Side-chain substitutions in a minibinder against the Peptoniphilus terminase small subunit

The target, the terminase small subunit: MKLNARDKKFADEYIRTGKIIESAIKAGFAESTARDRAAEWLNPNSKSAKLSVLEYINEINKKIEKEKIADAKEIQEFWTKTFRDEKVEIKDRIKTSELLARVQGMFIENINLTGNIKTNNPFDGLSVEELRKLIKSD

The starting binder, 88 residues long: SLKEEEARLVRQINRILRQIADHAMRIIDLQRQILAAIGSGDIARARALFEEARRVPRAQFAKGDEIFRVYVIYEDVKRRREAEDAAQ

The predicted pose of the binder on its target:
């Protein structure tokens, strides 16, 4: 069982978002297939399980755990150090600073979900799941 | 000269990137404090820290607009300087 491009895109989207149906649609599966079948792809006890997808997701999760990405602070500090480094190409330094600003803005943008209206209360726009992401695992 | 102008623009970009880095480090520190406040159950403090954190990106946004404009000019000056060097 090898991981084809569509299945890999599904897995990558799912790892990023946690949203099964939307990830399947974005990967190129038909909407009816995503709604009716995609959850079974991730159920290891299902006859429809996509074992190569499950193995890929597990491998990525283990790499994350092994690298101790328990604190996004270290990644943000590394990117900041990178774009301060004058030995790095200017285009790459500017791009790195943009990526960091995007990651930091995602923290705030999740609070301002309308795209057209800003809120002064950052917690009113956060779901319970988003608030749990702000708490370090112990 | 084009070489001198290119160097000036590089220094300007470096200054802007240092300013962006200062703001980024402040946000990193605020994120840590917010997580600590949530972990201790101090939601009022977490909200106050979030309000401060919202204000920092406005300064970053202004710097992002500035560096974009400078980069366009720098890229043009660099391209013209490279053409001048190749013609020598």
């Amino acid at each position: 069982m090898k991981l084809n491009a569509r299945d890999k895109k599904f897995a990558d989207e799912y790892i990023r978002t946690g949203k099964i149906i939307e990830s399947a649609i974005k990967a190129g599966f038909a909407e009816s297939t995503a709604r009716d079948r995609a959850a079974e792809w991730l159920n290891p006890n299902s006859k429809s399980a996509k074992l190569s997808v499950l193995e890929y997701i597990n491998e990525i999760n283990k790499k994350i755990e092994k690298e101790k990405i328990a604190d996004a602070k270290e990644i943000q500090e590394f990117w900041t150090k990178t774009f301060r480094d004058e030995k790095v190409e200017i285009k790459d330094r500017i791009k790195t600073s943009e990526l960091l600003a995007r990651v930091q803005g995602m923290f705030i943008e999740n609070i301002n979900l309308t795209g057209n209206i800003k809120t002064n209360n950052p917690f009113d726009g956060l779901s319970v799941e988003e608030l749990r992401k702000l708490i370090k695992s112990d | 000269s084009l070489k001198e102008e290119e160097a000036r623009l590089v220094r300007q970009i470096n200054r802007i990137l240092r300013q962006i880095a200062d703001h980024a480090m402040r946000i990193i520190d605020l994120q840590r404090q917010i997580l600590a406040a949530i972990g201790s159950g101090d939601i009022a403090r977490a909200r106050a820290l979030f309000e401060e954190a919202r204000r920092v990106p406005r300064a970053q946004f202004a710097k992002g607009d500035e560096i974009f404009r400078v980069y366009v000019i720098y890229e043009d000056v660099k391209r013209r300087r490279e053409a001048e060097d190749a013609a020598q």

The site is a mostly helical stretch of the target, from about I69 to G115. It mixes hydrophobic side chains, such as F83, I90, I94 and I108, with charged ones, such as R84, E86, R93 and E98. The binder meets it with two helices. All structures and binding effects described here are computed predictions, and none has been measured.

Each step makes one or more substitutions in the running best, initially the starting binder, and is compared with it.

1. What does L35→H do in helix 1? The variant ranks about the same, and the running best is unchanged. The leucine has no consistent partner on the target, while the histidine rests against target I69. Elsewhere, the salt bridge from binder D22 to target R84 disappears, so a gain and a loss may cancel.

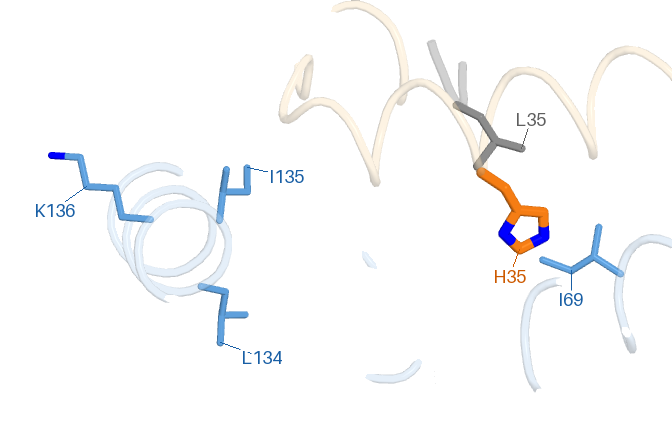
L35→H with target I69, L134, I135 and K136; in the close-ups, the old side chain is gray, the new one orange and target residues blue. Throughout, dashed lines are the polar contacts of just the one model drawn; the discussion ignores those that don't recur across predictions.

2. How does the helix 1 pair I13→F/I38→W fare? It ranks far worse and is dropped. Binder I13 originally lies against target I90, while binder I38 has no regular contact. The variant cannot be placed reliably on the target. Two larger aromatic side chains may be hard to accommodate, but neither can be blamed individually.

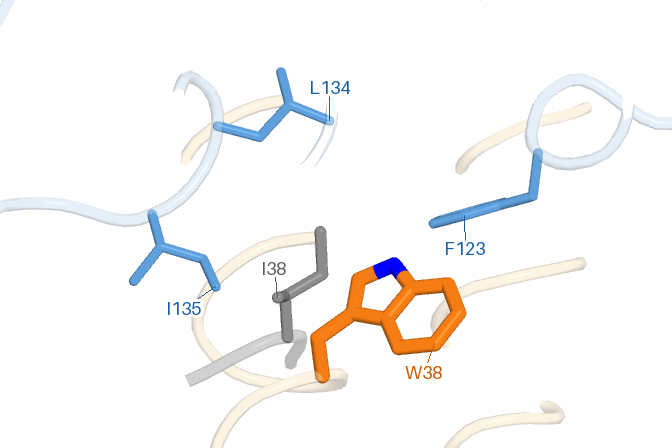
I38→W, with the variant overlaid on the earlier pose near target F123, L134 and I135.

3. What follows from N14→S in helix 1? Predicted affinity falls, so N14 stays. The asparagine sits against target E86 and hydrogen-bonds to both it and target R93; with serine, the binding arrangement is uncertain. An amide can donate and accept hydrogen bonds through separate atoms, and the shorter serine probably cannot span the same partners.

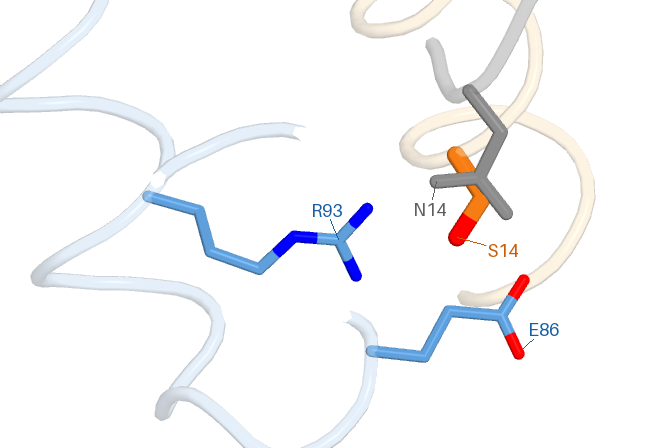
N14→S beside target E86 and R93.

4. What about N14→Q/L17→I, a turn apart on helix 1? The pair is predicted to bind worse and is set aside. Binder N14 bonds to target E86 and R93, and binder L17 nestles against target F83 and R93. No dependable placement emerges for the variant. Both substitutions preserve chemical character, which suggests that length or branching matters at one or both positions.

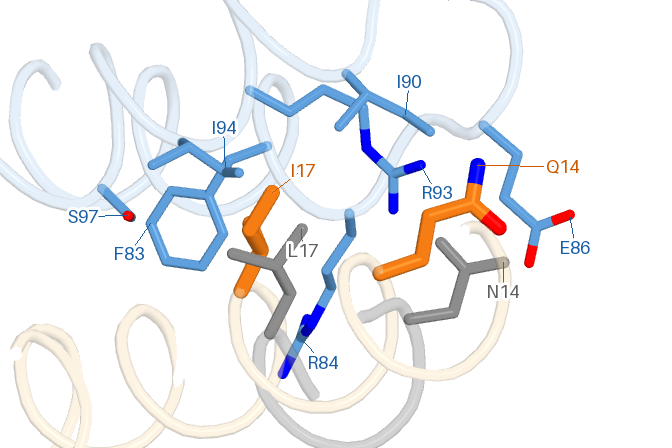
N14→Q/L17→I overlaid on the earlier pose, with target residues including F83, E86, I90 and R93.

5. How does F50→K in helix 2 compare? It ranks higher and becomes the running best. The phenylalanine leans on target I111, whereas the lysine lies along target I108 and hydrogen-bonds to the I111 backbone. The binder also shifts, bringing its R54 into a salt bridge with target E109 and its F61 against target R102. Lysine may suit this spot because it offers both a hydrocarbon stem and a hydrogen-bonding tip.

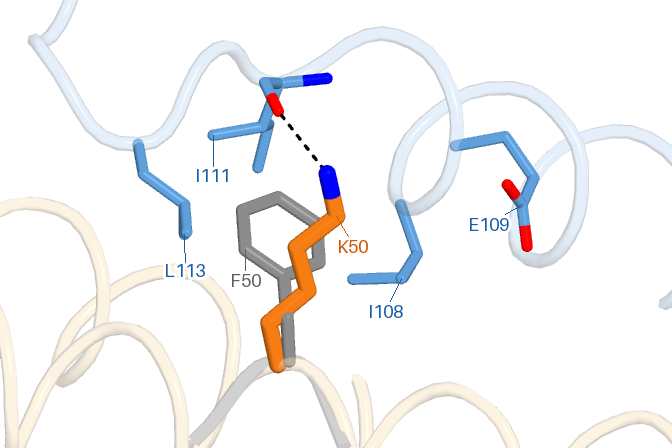
F50→K, with the earlier binder overlaid on the variant's pose beside target I108, E109, I111 and L113.

6. What happens with Q60→Y in helix 2? The design ranks lower, and Q60 is retained. In the running best, the glutamine contacts target A101. Tyrosine keeps that contact and both touches and hydrogen-bonds to target Q104. Binder P57 also reaches target I108, but binder F61 loses target R102. The larger ring may disturb the neighboring fit, though the contacts alone do not explain the decline.

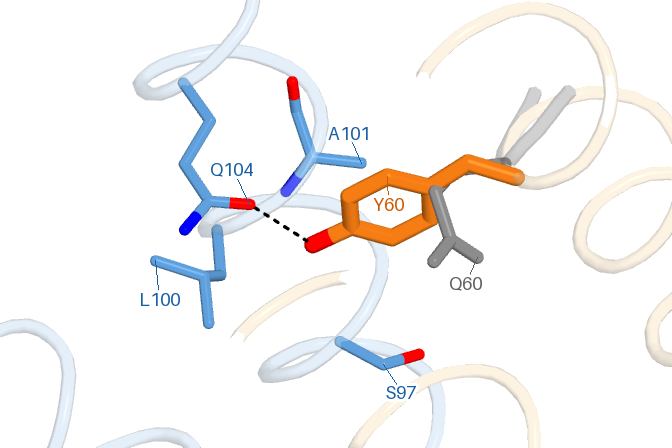
Q60→Y among target S97, L100, A101 and Q104.

7. Where does R18→Y/A24→Q in helix 1 leave the design? Predicted affinity falls sharply, and neither substitution is kept. Binder R18 has no stable contact, but binder A24 is close enough to target Q104 for a backbone hydrogen bond. The variant's position on the target is unresolved. Crowding at 24 is plausible, although the pair does not isolate it.

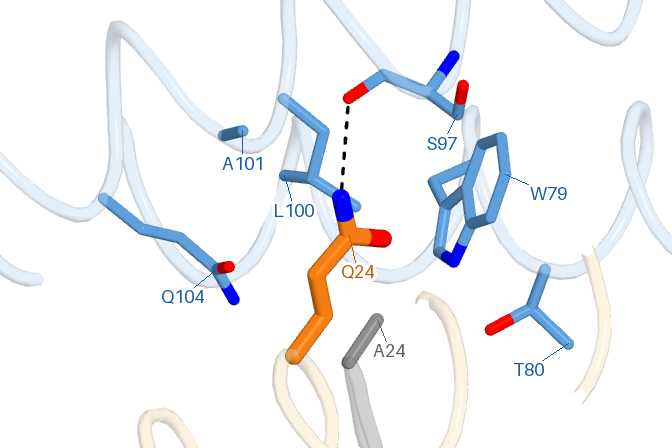
A24→Q with target W79, T80, S97, L100, A101 and Q104.

8. What is the effect of G64→V/F68→K in helix 2? The pair is predicted to boost binding, and both join the running best. Neither original residue engages the target consistently. Now both lie against target E98, and the lysine forms a salt bridge with it. Binder I20 and I27 also gain contacts with target S97 and I108, respectively. Filling space and pairing charges could each help, but their contributions cannot be separated.

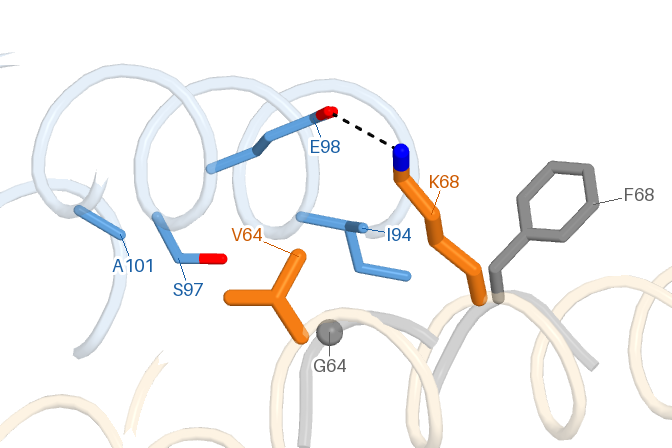
G64→V/F68→K facing target I94, S97, E98 and A101.

9. How does helix 1 take L17→Y/I27→Y? The variant ranks far lower and is discarded. Beforehand, binder L17 meets target F83 and R93, and binder I27 meets target Q104 and I108. Afterward, the modelled complex is too uncertain to supply contacts. Either aliphatic side chain may occupy a space poorly suited to a large ring with a polar tip.

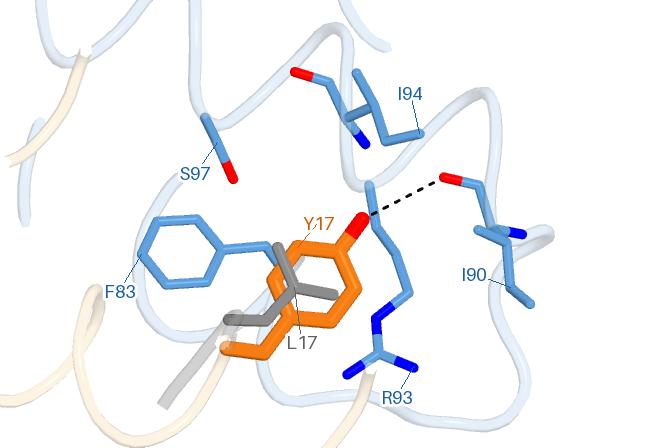
L17→Y with target F83, I90, R93, I94 and S97.

10. What comes of P57→N in helix 2? Predicted affinity rises, making this the running best. Proline touches target G105, while asparagine hydrogen-bonds to the backbone of target A101 and rests on target I108. Binder M25 loses its contact with target E77. The new bond may account for the gain, and removing proline, which lacks the backbone NH used in helical hydrogen bonding, may also steady the helix.

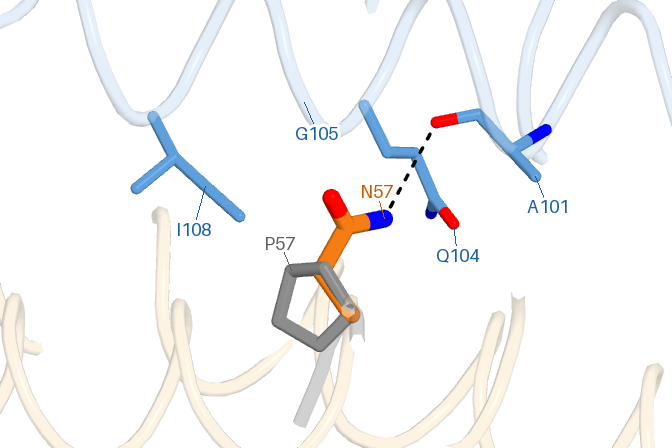
P57→N beside target A101, Q104, G105 and I108.

11. Does I20→A/A21→G in helix 1 change the ranking? It stays about level, and the pair is not adopted. Alanine at 20 keeps target F83 but loses S97, and glycine at 21 only grazes target T80, F83 and R84, where alanine sits firmly against the last two. Binder K68 also loses packing against target E98. In possible compensation, binder R18 gains a backbone hydrogen bond to target R84, and binder M25 regains target E77.

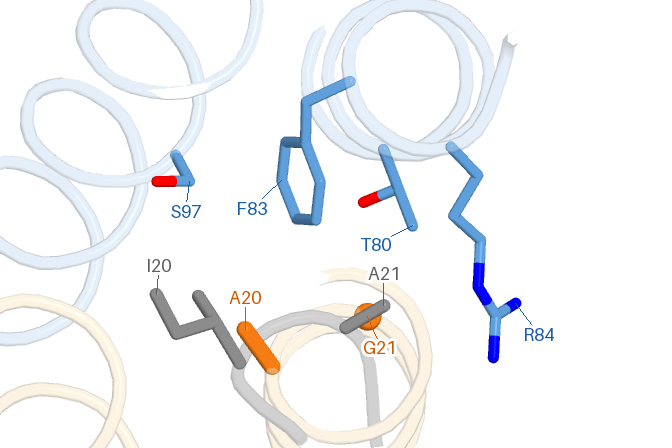
I20→A/A21→G opposite target T80, F83, R84 and S97.

12. What does the charge reversal R32→D do in helix 1? Predicted binding is essentially unchanged, so R32 remains. The arginine has no lasting contact, whereas aspartate forms a salt bridge with target K73. The charges are complementary, but the cost of drawing them away from water may offset their attraction.

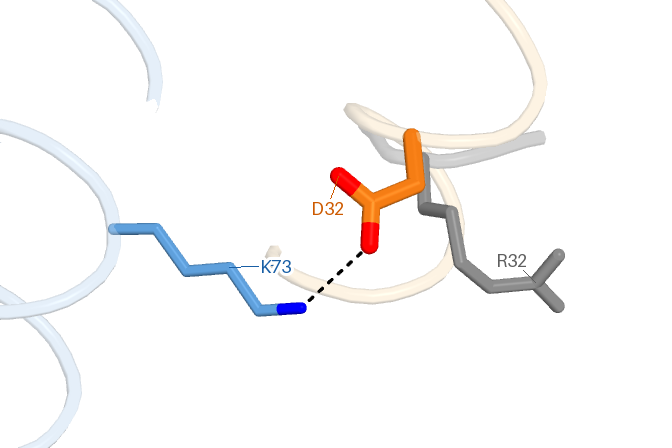
R32→D next to target K73.

13. How does I67→V in helix 2 rank? It comes out about even and is not carried forward. Both side chains contact target I94, and in the variant binder L17 reaches that residue too. Valine is one carbon smaller but similarly branched and hydrophobic, which appears sufficient here.

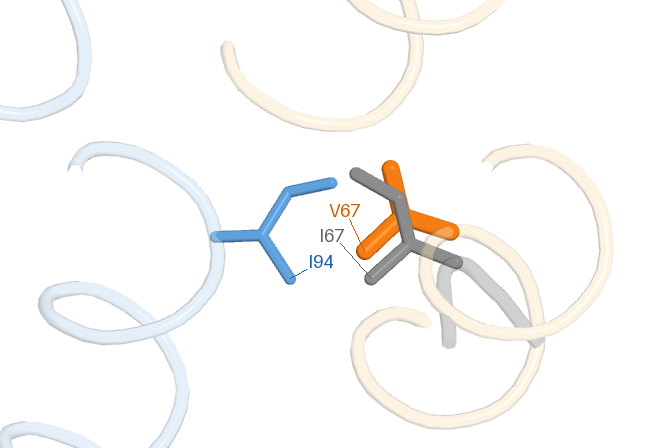
I67→V next to target I94.

14. What results from I13→L/F61→V, one substitution in each helix? Predicted affinity holds roughly steady, leaving the running best in place. Leucine at 13 preserves the contact with target I90. At 61, phenylalanine lies against target A101 and R102, while valine merely brushes A101. The ring seems dispensable, at least alongside this leucine.

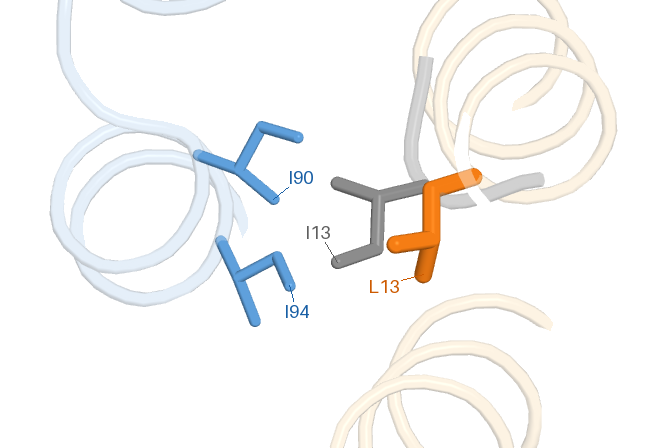
I13→L with target I90 and I94.

15. What does L17→Y do on its own? It is predicted to bind far worse, and leucine stays. Tyrosine still contacts target F83 and R93, but nearby binder N14 loses its packing against target E86 and its hydrogen bond to target R93. Binder K68 also loses packing against target E98, while binder V64 gains target S97. The ring's bulk probably unsettles its neighbors, and this substitution could be enough to explain step 9.

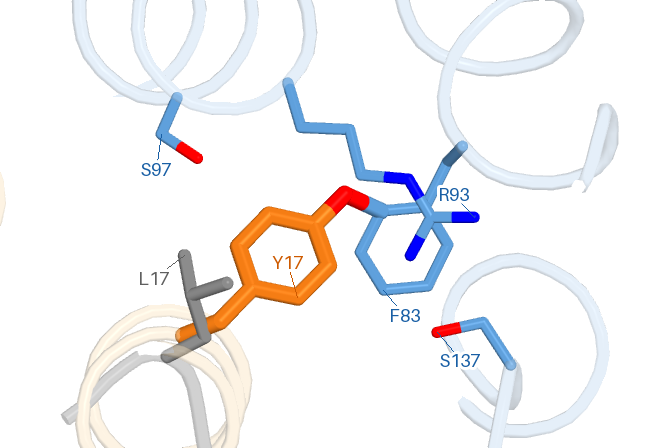
L17→Y, with the earlier binder overlaid on the variant's pose near target F83, R93, S97 and S137.

16. How does I13→A/A24→I in helix 1 turn out? It ranks much worse and is left behind. Alanine at 13 still reaches target I90. Isoleucine at 24 retains target L100 and the backbone hydrogen bond to target Q104, and adds target F83. However, binder D22 loses its salt bridge to target R84, and binder N14 and K68 lose packing against target E86 and E98, respectively. Bulk at 24 may wedge the surfaces apart, consistent with step 7, but neither step tests it alone.

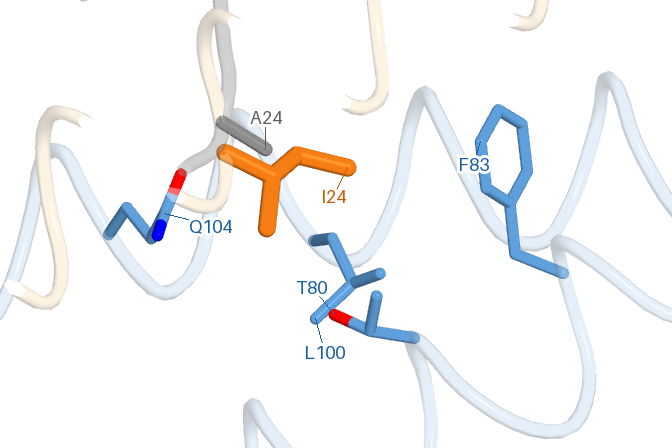
A24→I among target T80, F83, L100 and Q104.

17. What about the helix 1 neighbors L17→M/R18→L? Together they are predicted to diminish binding, so neither is taken up. Methionine keeps leucine's contacts with target F83 and R93 and adds I94. Position 18 trades a glancing contact with target E86 for one with target R84. The salt bridge from binder D22 to target R84 is lost, as is the packing of binder K68 against target E98. These losses may outweigh the added contact, though either substitution could be responsible.

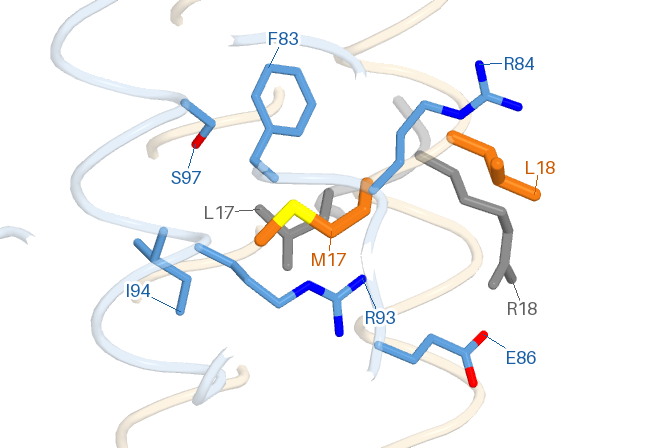
L17→M/R18→L with target F83, R84, E86, R93, I94 and S97.

18. How does I28→Q/Q60→I, spanning both helices, compare? It ranks lower, and the running best stands. Binder I28 lies against target K73 and Q76; glutamine keeps the first contact and hydrogen-bonds to the second residue. Isoleucine at 60 keeps target A101 but cannot make glutamine's hydrogen bond to target Q104. Binder A24, Q31 and L35 gain contacts, while binder N14 and M25 lose packing and D22 loses its salt bridge. That pattern suggests a less favorable seating of helix 1, without singling out either substitution.

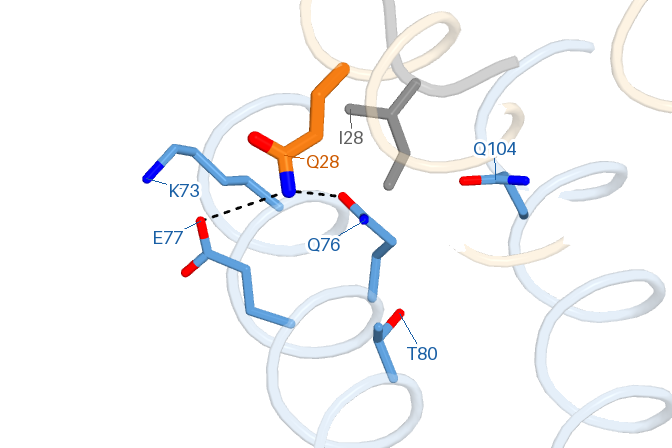
I28→Q beside target K73, Q76, E77, T80 and Q104.

The overall best is the design from step 10, which carries F50→K/P57→N/G64→V/F68→K and ranks far better than the start.

Its sequence: SLKEEEARLVRQINRILRQIADHAMRIIDLQRQILAAIGSGDIARARALKEEARRVNRAQFAKVDEIKRVYVIYEDVKRRREAEDAAQ

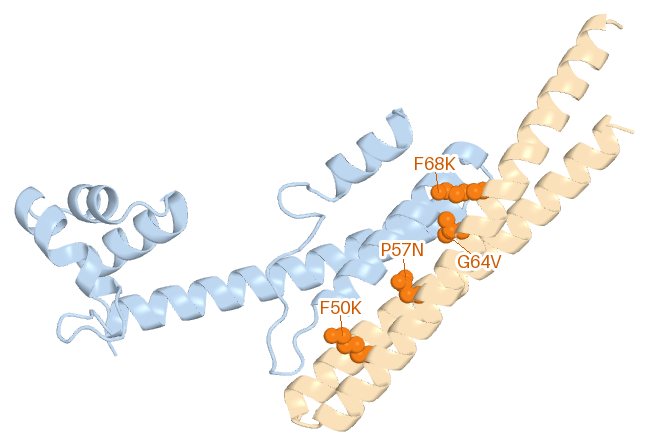
The whole final complex, with the target pale blue, the binder pale orange and the side chains of F50→K/P57→N/G64→V/F68→K as orange spheres.

Against this target, the predictions favor closely fitted hydrophobic side chains bordered by well-placed polar ones. On helix 1, binder L17, I20 and A21 cover target F83, while binder N14 meets target E86 and R93. Single substitutions support leucine over tyrosine at 17 and asparagine over serine at 14. Paired substitutions suggest, less firmly, keeping alanine at 24 and isoleucine at 28. Binder V10, I13, I67, Y71 and Y74 cover the patch around target I90 and I94, where valine serves about equally well at 67.

On helix 2, the predictions favor side chains that can hydrogen-bond to the target's backbone while lying against its I108: lysine at 50 and asparagine at 57. They also favor valine at 64 together with lysine at 68, facing target E98, and glutamine at 60, beside target A101 and Q104.

The models argue against tyrosine at binder positions 17 and 60, and probably against added bulk at 24. They also caution against judging a substitution by its own new contacts, since an added salt bridge can leave the ranking unchanged and a larger side chain can gain a partner while its neighbors lose theirs.